An asparagine in a loop of the aspartyl protease from Adonisia turfae lay at the heart of the site addressed by a designed nanobody. Its amide, able to both donate and accept hydrogen bonds, offered a meeting point for several polar side chains.

Target sequence: MAKDSTVAVATAPVAATATGVARVPIIQRRGGTPVIAVNFNGRRYPMILDTGASHTHITRAMANDLGINVVGQASVATASNSRAVVDVGYVESISVGNITHRNLPVSIGDAVPIGLLGNDVYKNFDVILQVNSVEFRPR

Starting nanobody: EVQLVESGGGLVQAGESLRLSCAASGSTSTALSYGWYRQPPGKQREGVAAINRDGAAVYAESVKGRFAISKANAKNTVYLQMNSLRPEDTAVYYCKVAKRGSNYWGQGTQVTVSS

In silico complex, binder last:
Amino acid sequence: MAKDSTVAVATAPVAATATGVARVPIIQRRGGTPVIAVNFNGRRYPMILDTGASHTHITRAMANDLGINVVGQASVATASNSRAVVDVGYVESISVGNITHRNLPVSIGDAVPIGLLGNDVYKNFDVILQVNSVEFRPR
Amino acid sequence: EVQLVESGGGLVQAGESLRLSCAASGSTSTALSYGWYRQPPGKQREGVAAINRDGAAVYAESVKGRFAISKANAKNTVYLQMNSLRPEDTAVYYCKVAKRGSNYWGQGTQVTVSS
Repeated sequence: MAKDSTVAVATAPVAATATGVARVPIIQRRGGTPVIAVNFNGRRYPMILDTGASHTHITRAMANDLGINVVGQASVATASNSRAVVDVGYVESISVGNITHRNLPVSIGDAVPIGLLGNDVYKNFDVILQVNSVEFRPR
Repeated sequence: EVQLVESGGGLVQAGESLRLSCAASGSTSTALSYGWYRQPPGKQREGVAAINRDGAAVYAESVKGRFAISKANAKNTVYLQMNSLRPEDTAVYYCKVAKRGSNYWGQGTQVTVSS
């Protein structure tokens, strides 16, 4: 009788190489899309790596946990010609691998259950998807 | 476990200035940020300005260049200097302290700007 077992694959933190390339573990996948840990103000949060998102989005729970104040709103047009209003706040520090931003504007809402890491964070990097990691290479 | 008391509101004419104060007491050593919010008549409360532990400040677009947030650490007091006031700045102004997962609010102070 073959025994059925579930194997949890733990991915270790990945160190940057001498060229400033960083490899960040994929902690899960949602519909094939990588989820990685991203540091916000020194705390780690799971974020969907969403190459289709121009701006980073955080959940309202994240904003509360981080003490982020809403100081603006943005009106965005949707594909259906309706207007959506999203809250905007600023994150003091965001980092992933060798990428760091300070005072990054983020949208706040609960459109998805975890945050979306947008192009605003990695636009100056080549993003290489590997089996268990994402590699960020400076351009 | 944080108490906030706002003061400095009142009635002023358009173009004048006011300075709001927020005295904080209690367990403030773990505060992540201080913020000023306002609730115009018949509208939702909206963020106006915030200051983090490092003293970096952010502002709503409607008040940039006119309002300035500051913090006097020795007095545990946060200020909002409001210059070039407009009738649309009329609101109840609230101070907020954000701690991890918790928000503490003052009772509010009325600011009324007549034309």

All structures and effects on binding described here were computational predictions, not measurements. Residues were numbered sequentially along each chain, without an antibody numbering scheme.

At the start, the binder's Ser33 (CDR1), Tyr37 (framework) and Lys96 (CDR3) hydrogen-bonded to that asparagine, Asn69. Binder Val58 (CDR2) rested against target Val71 and Tyr90, while binder Arg100 and Gly101 (CDR3) met a target helix at Asp65 and Asn64. Each candidate was made by mutating the parent, the best nanobody so far.

Isoleucine in place of Ser33, with aspartate in place of Val58, was predicted to impair binding severely. No reliable pose emerged. Isoleucine lacked the hydroxyl of a serine that had hydrogen-bonded to target Asn69 and the Gly67 backbone, and aspartate brought charge to a largely nonpolar contact. Either could have been responsible.

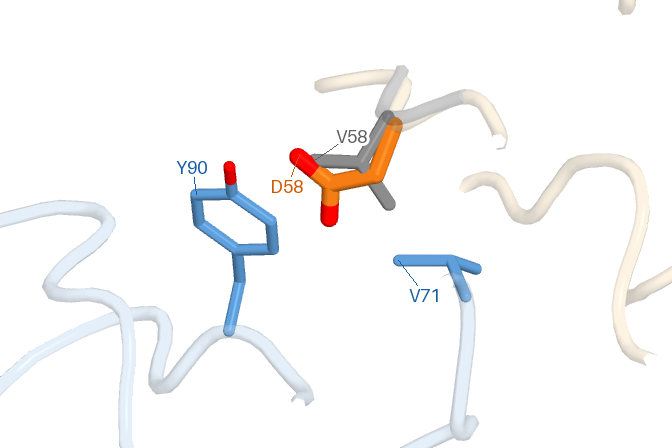
Aspartate in place of Val58 near target Val71 and Tyr90, with the old side chain gray, the new one orange and target residues blue. Throughout, dashed lines are the polar contacts of just the one model drawn; the text goes by what most predictions agree on, which may be fewer bonds.

Leucine in place of Asp54 impaired predicted binding. The aspartate had formed a salt bridge with target Arg102 while lying near the like charge of target Glu92. Leucine leaned against Glu92, and binder Tyr37 gained a hydrogen bond to the backbone of target Val70. These mixed changes did not clearly explain the decline.

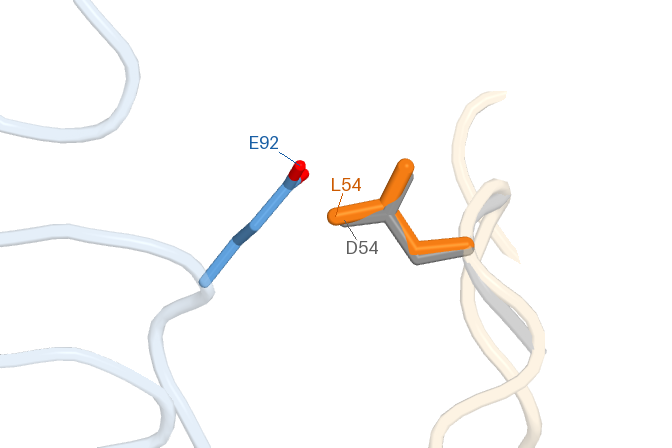
Leucine in place of Asp54 beside target Glu92.

A candidate with serine in place of Gly35 and arginine in place of Asn52 was predicted to bind far more weakly. The original residues had only grazed target Asn69 and Glu92, respectively, yet the mutant could not be placed with confidence. Added bulk may have crowded the interface.

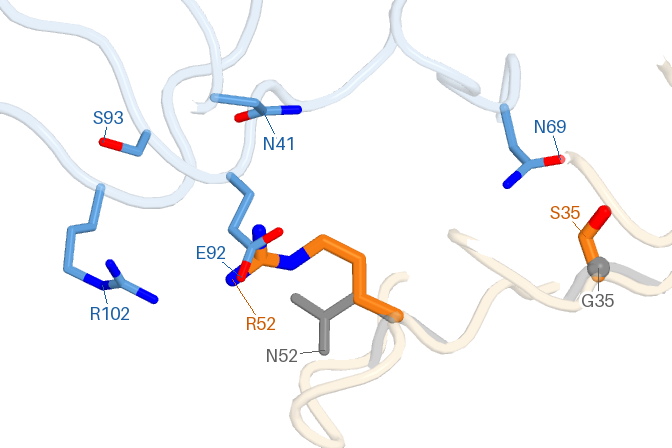
Arginine in place of Asn52 and serine in place of Gly35, with target Asn69, Glu92 and Arg102.

Isoleucine in place of Leu32 and tyrosine in place of Gly101 greatly impaired modelled binding. The leucine had brushed target Asp65, Leu66 and Gly67, and the glycine had shared a backbone hydrogen bond with target Asn64. The pose became uncertain, perhaps because CDR3 needed glycine's conformational freedom, although neither mutation was tested alone.

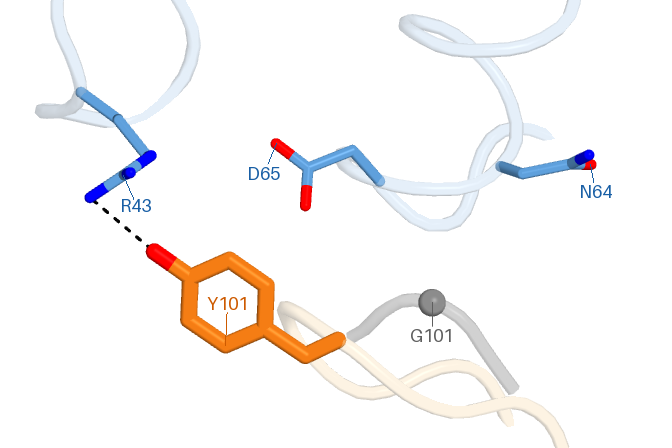
Tyrosine in place of Gly101, with target Arg43, Asn64 and Asp65.

With threonine in place of Arg100, predicted binding fell sharply. Arginine had lain against target Arg43 and Asp65, forming a salt bridge with the latter. Short, neutral threonine left no dependable pose, suggesting that arginine's reach and charge outweighed any repulsion from Arg43.

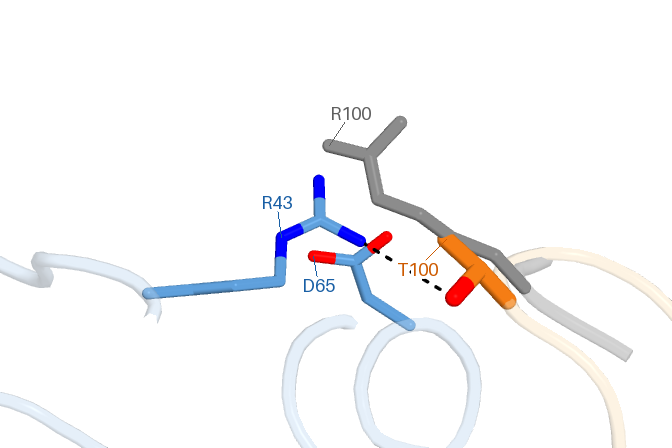
Threonine in place of Arg100, with target Arg43 and Asp65.

Tyrosine in place of Asn52, combined with aspartate in place of Gly101, was predicted to impair binding greatly. The complex was left poorly defined. A ring may have fitted badly where asparagine had skimmed target Glu92, or aspartate may have disturbed the backbone bond to target Asn64, next to the acidic Asp65.

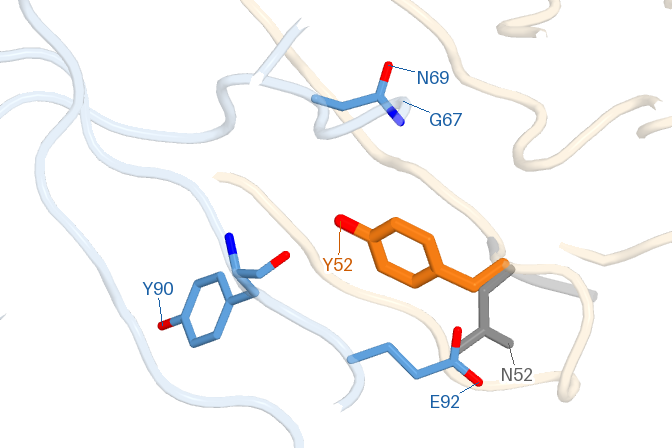
Tyrosine in place of Asn52, with target Gly67, Asn69, Tyr90 and Glu92.

Leucine in place of Tyr59 and glycine in place of Arg100 brought a large loss in computed binding. The tyrosine had scarcely met target Val71, whereas glycine removed the whole side chain that had paired with target Asp65. That removal seemed the likelier reason why no convincing pose was found.

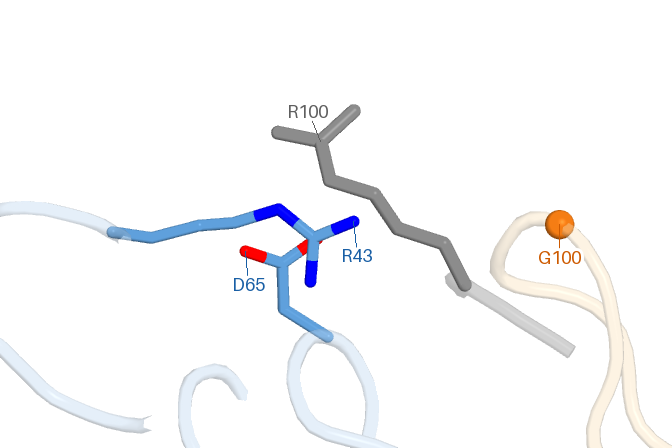
Glycine in place of Arg100, with target Arg43 and Asp65.

The pairing of threonine in place of Asn52 with serine in place of Lys96 was expected to impair binding severely. The nanobody had no settled placement. The asparagine's contact with target Glu92 had been marginal, but the lysine had hydrogen-bonded to target Asn69 across a gap that serine was probably too short to span.

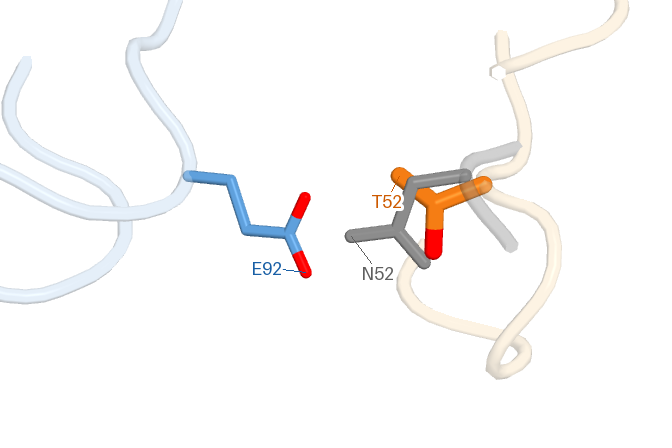
Threonine in place of Asn52, with target Glu92.

Lysine in place of Leu32, alongside proline in place of Arg100, left predicted binding much weaker. No trustworthy pose remained. Proline could not preserve the salt bridge to target Asp65 and may have distorted CDR3, while lysine added charge where leucine had lightly met target Leu66 and its neighbors.

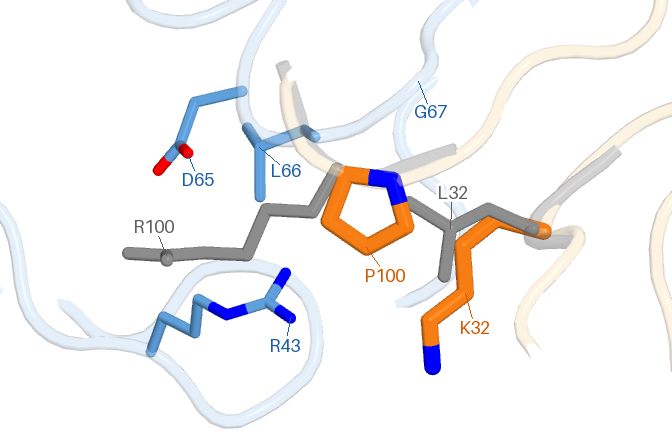
Proline in place of Arg100 and lysine in place of Leu32, with target Arg43, Asp65, Leu66 and Gly67.

For leucine in place of Gly35 and arginine in place of Asp54, the prediction was heavily impaired binding. Arginine might have complemented target Glu92 but also repelled target Arg102, and leucine demanded room near target Asn69. Without a reliable pose, these effects could not be separated.

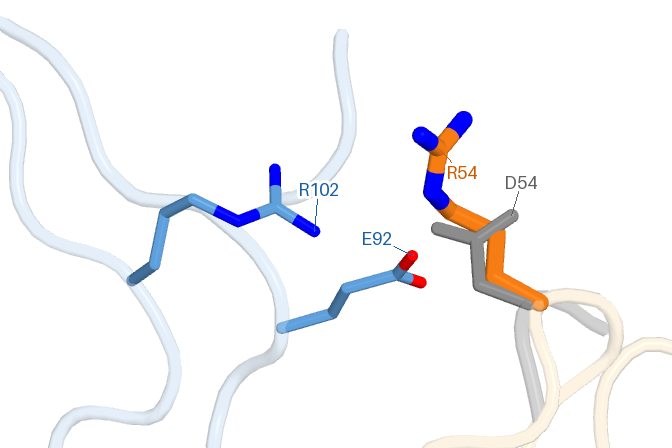
Arginine in place of Asp54, with target Glu92 and Arg102.

Tyrosine in place of Arg100 was predicted to impair binding strongly. Although large and able to hydrogen-bond, tyrosine offered target Asp65 no positive charge, and the pose was left in doubt. Bulk alone apparently could not substitute for arginine.

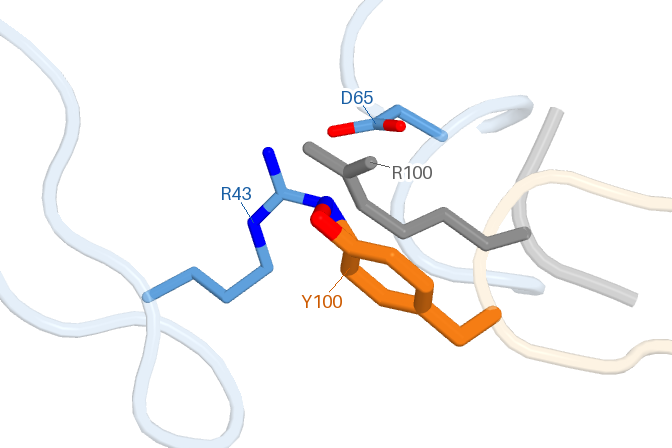
Tyrosine in place of Arg100, with target Arg43 and Asp65.

With valine in place of Leu32 and isoleucine in place of Arg100, modelled binding dropped steeply. Valine shortened a side chain at the fringe of the contact, and isoleucine could form no salt bridge with target Asp65. The lack of a credible pose echoed the earlier replacements of this arginine.

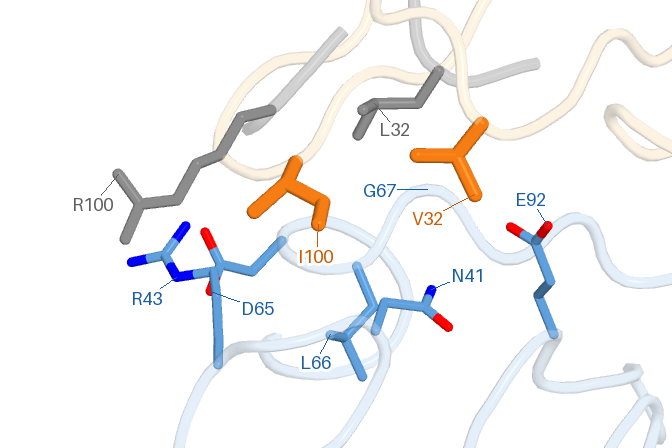
Isoleucine in place of Arg100 and valine in place of Leu32, with target Arg43, Asp65, Leu66 and Gly67.

Leucine in place of Lys99 was predicted to improve binding, and this candidate became the parent. Both side chains only grazed target Asn64, and the salt bridge between binder Asp54 and target Arg102 disappeared. The contacts did not explain the gain, but suggested that this bridge was dispensable.

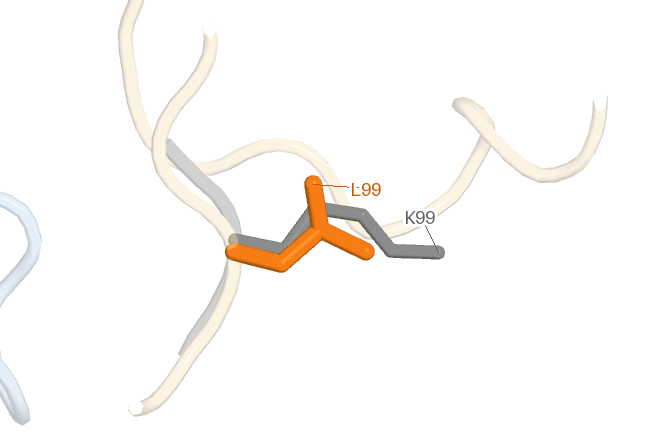
Leucine in place of Lys99, with no target residue near enough to draw.

Glycine in place of both Leu32 and Tyr59 impaired predicted binding. Leu32, which in the new parent rested on target Leu66 and Gly67, gave way to a residue with no steady contact, while position 59 still skimmed target Val71. The pose shifted, adding hydrogen bonds to target Asn69 and Asn103 but costing binder Arg100 its salt bridge and its packing against target Arg43. Those losses may have outweighed the new bonds.

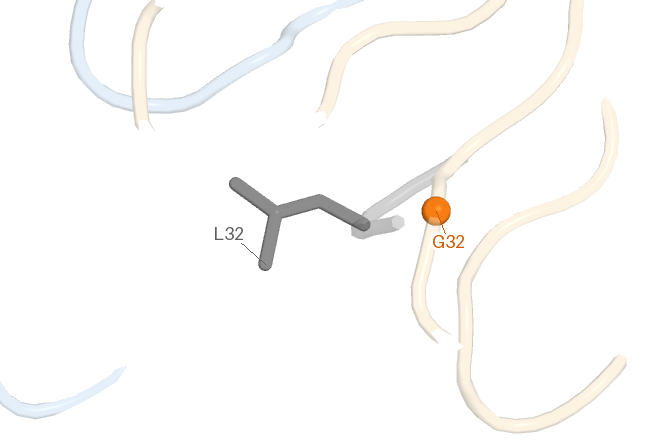
Glycine in place of Leu32, with no target residue near enough to draw.

Tyrosine in place of Asp54, together with serine in place of Gly101, was computed to impair binding greatly. Although the like charge near target Glu92 was gone, no firm pose emerged. The ring may have been too bulky, or serine may have strained the backbone contact with target Asn64.

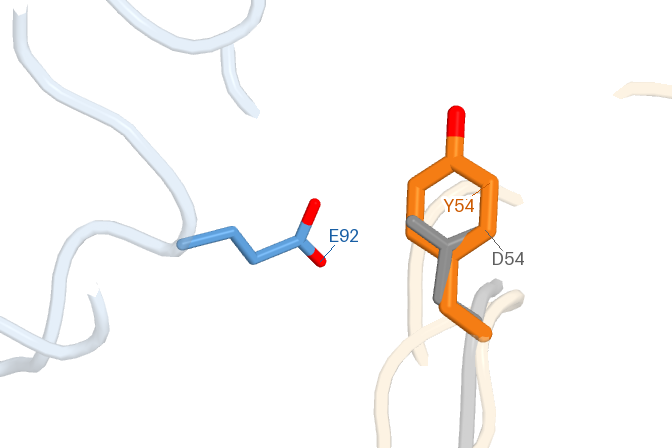
Tyrosine in place of Asp54, with target Glu92.

Threonine in place of Ser33 and alanine in place of Asn52 caused a large fall in predicted binding. The placement became unreliable even though threonine kept a hydroxyl. Its extra methyl may have crowded target Gly67 and Asn69, or the binder's asparagine may have mattered more than its faint contact with target Glu92 implied.

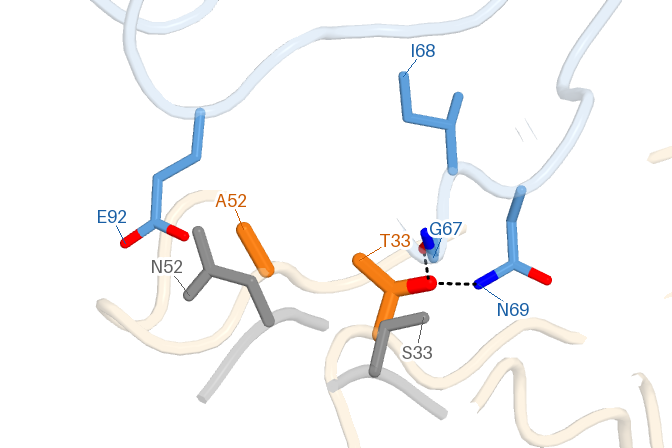
Threonine in place of Ser33 and alanine in place of Asn52, with target Gly67, Ile68, Asn69 and Glu92.

Glycine in place of Asp54, with phenylalanine in place of Val58, was predicted to improve binding greatly, and both mutations were kept. Glycine removed the negative charge near target Glu92. Phenylalanine retained valine's packing against target Val71 and Tyr90 and extended it to Asn103. At target Asn69, binder Ser33 gained a backbone hydrogen bond and binder Lys96 gained packing, while binder Ala50 lost its packing there. Ser33 also gave up its bond to target Gly67, and binder Leu32 its packing on target Leu66. Reduced repulsion and broader coverage plausibly helped, but neither mutation was isolated.

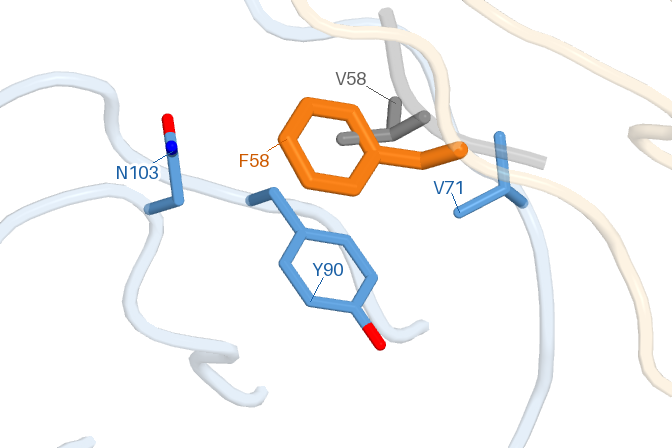
Phenylalanine in place of Val58, with target Val71, Tyr90 and Asn103.

Asparagine in place of Arg100 was predicted to impair binding. In this parent, arginine had supplemented its packing and salt bridge with a hydrogen bond to the backbone of target Asp65. Asparagine held no steady contact, probably for want of length and charge. Binder Tyr34, Ala50 and Asn52 gained contacts, but binder Ser33 lost its bonds to target Asn69, and binder Leu32 its packing on target Gly67.

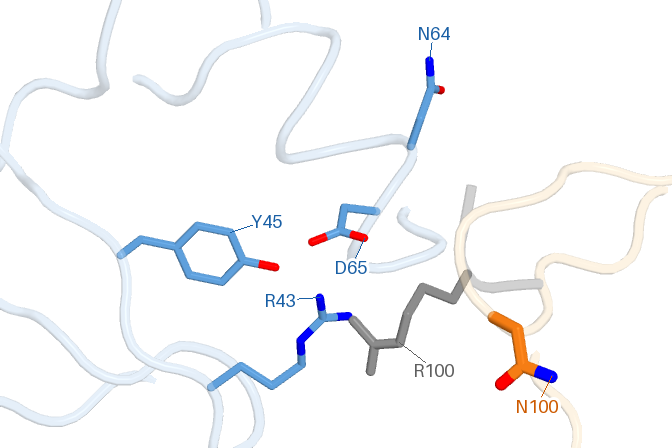
Asparagine in place of Arg100, with target Arg43, Tyr45, Asn64 and Asp65.

The best design overall carried glycine in place of Asp54, phenylalanine in place of Val58 and leucine in place of Lys99. It had a confidently modelled interface and was predicted to bind far better than the starting nanobody.

Final sequence: EVQLVESGGGLVQAGESLRLSCAASGSTSTALSYGWYRQPPGKQREGVAAINRGGAAFYAESVKGRFAISKANAKNTVYLQMNSLRPEDTAVYYCKVALRGSNYWGQGTQVTVSS

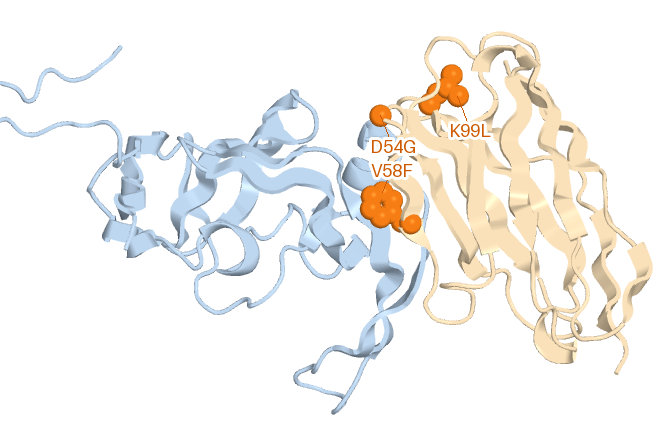
The final complex, with the target pale blue, the binder pale orange and the side chains that differ from the start as orange spheres.

The predictions favored a binder that surrounded target Asn69 with the hydrogen-bonding side chains of Ser33, Tyr37 and Lys96, and covered target Gly67 with the nonpolar Leu32 and Ala98. Backbone bonds joined binder Ala60 to target Val71 and binder Gly101 to target Asn64. The clearest preference was for long, positively charged Arg100 opposite target Asp65, since every replacement fared worse. Leucine was favored at binder position 99, as was the combination of glycine at 54 with an aromatic ring at 58 over target Val71, Tyr90 and Asn103. The predictions discouraged leucine at 54 and, on the weaker evidence of paired mutations, branching at 33, negative charge at 58, and replacement of Leu32, Gly35, Asn52 or Gly101.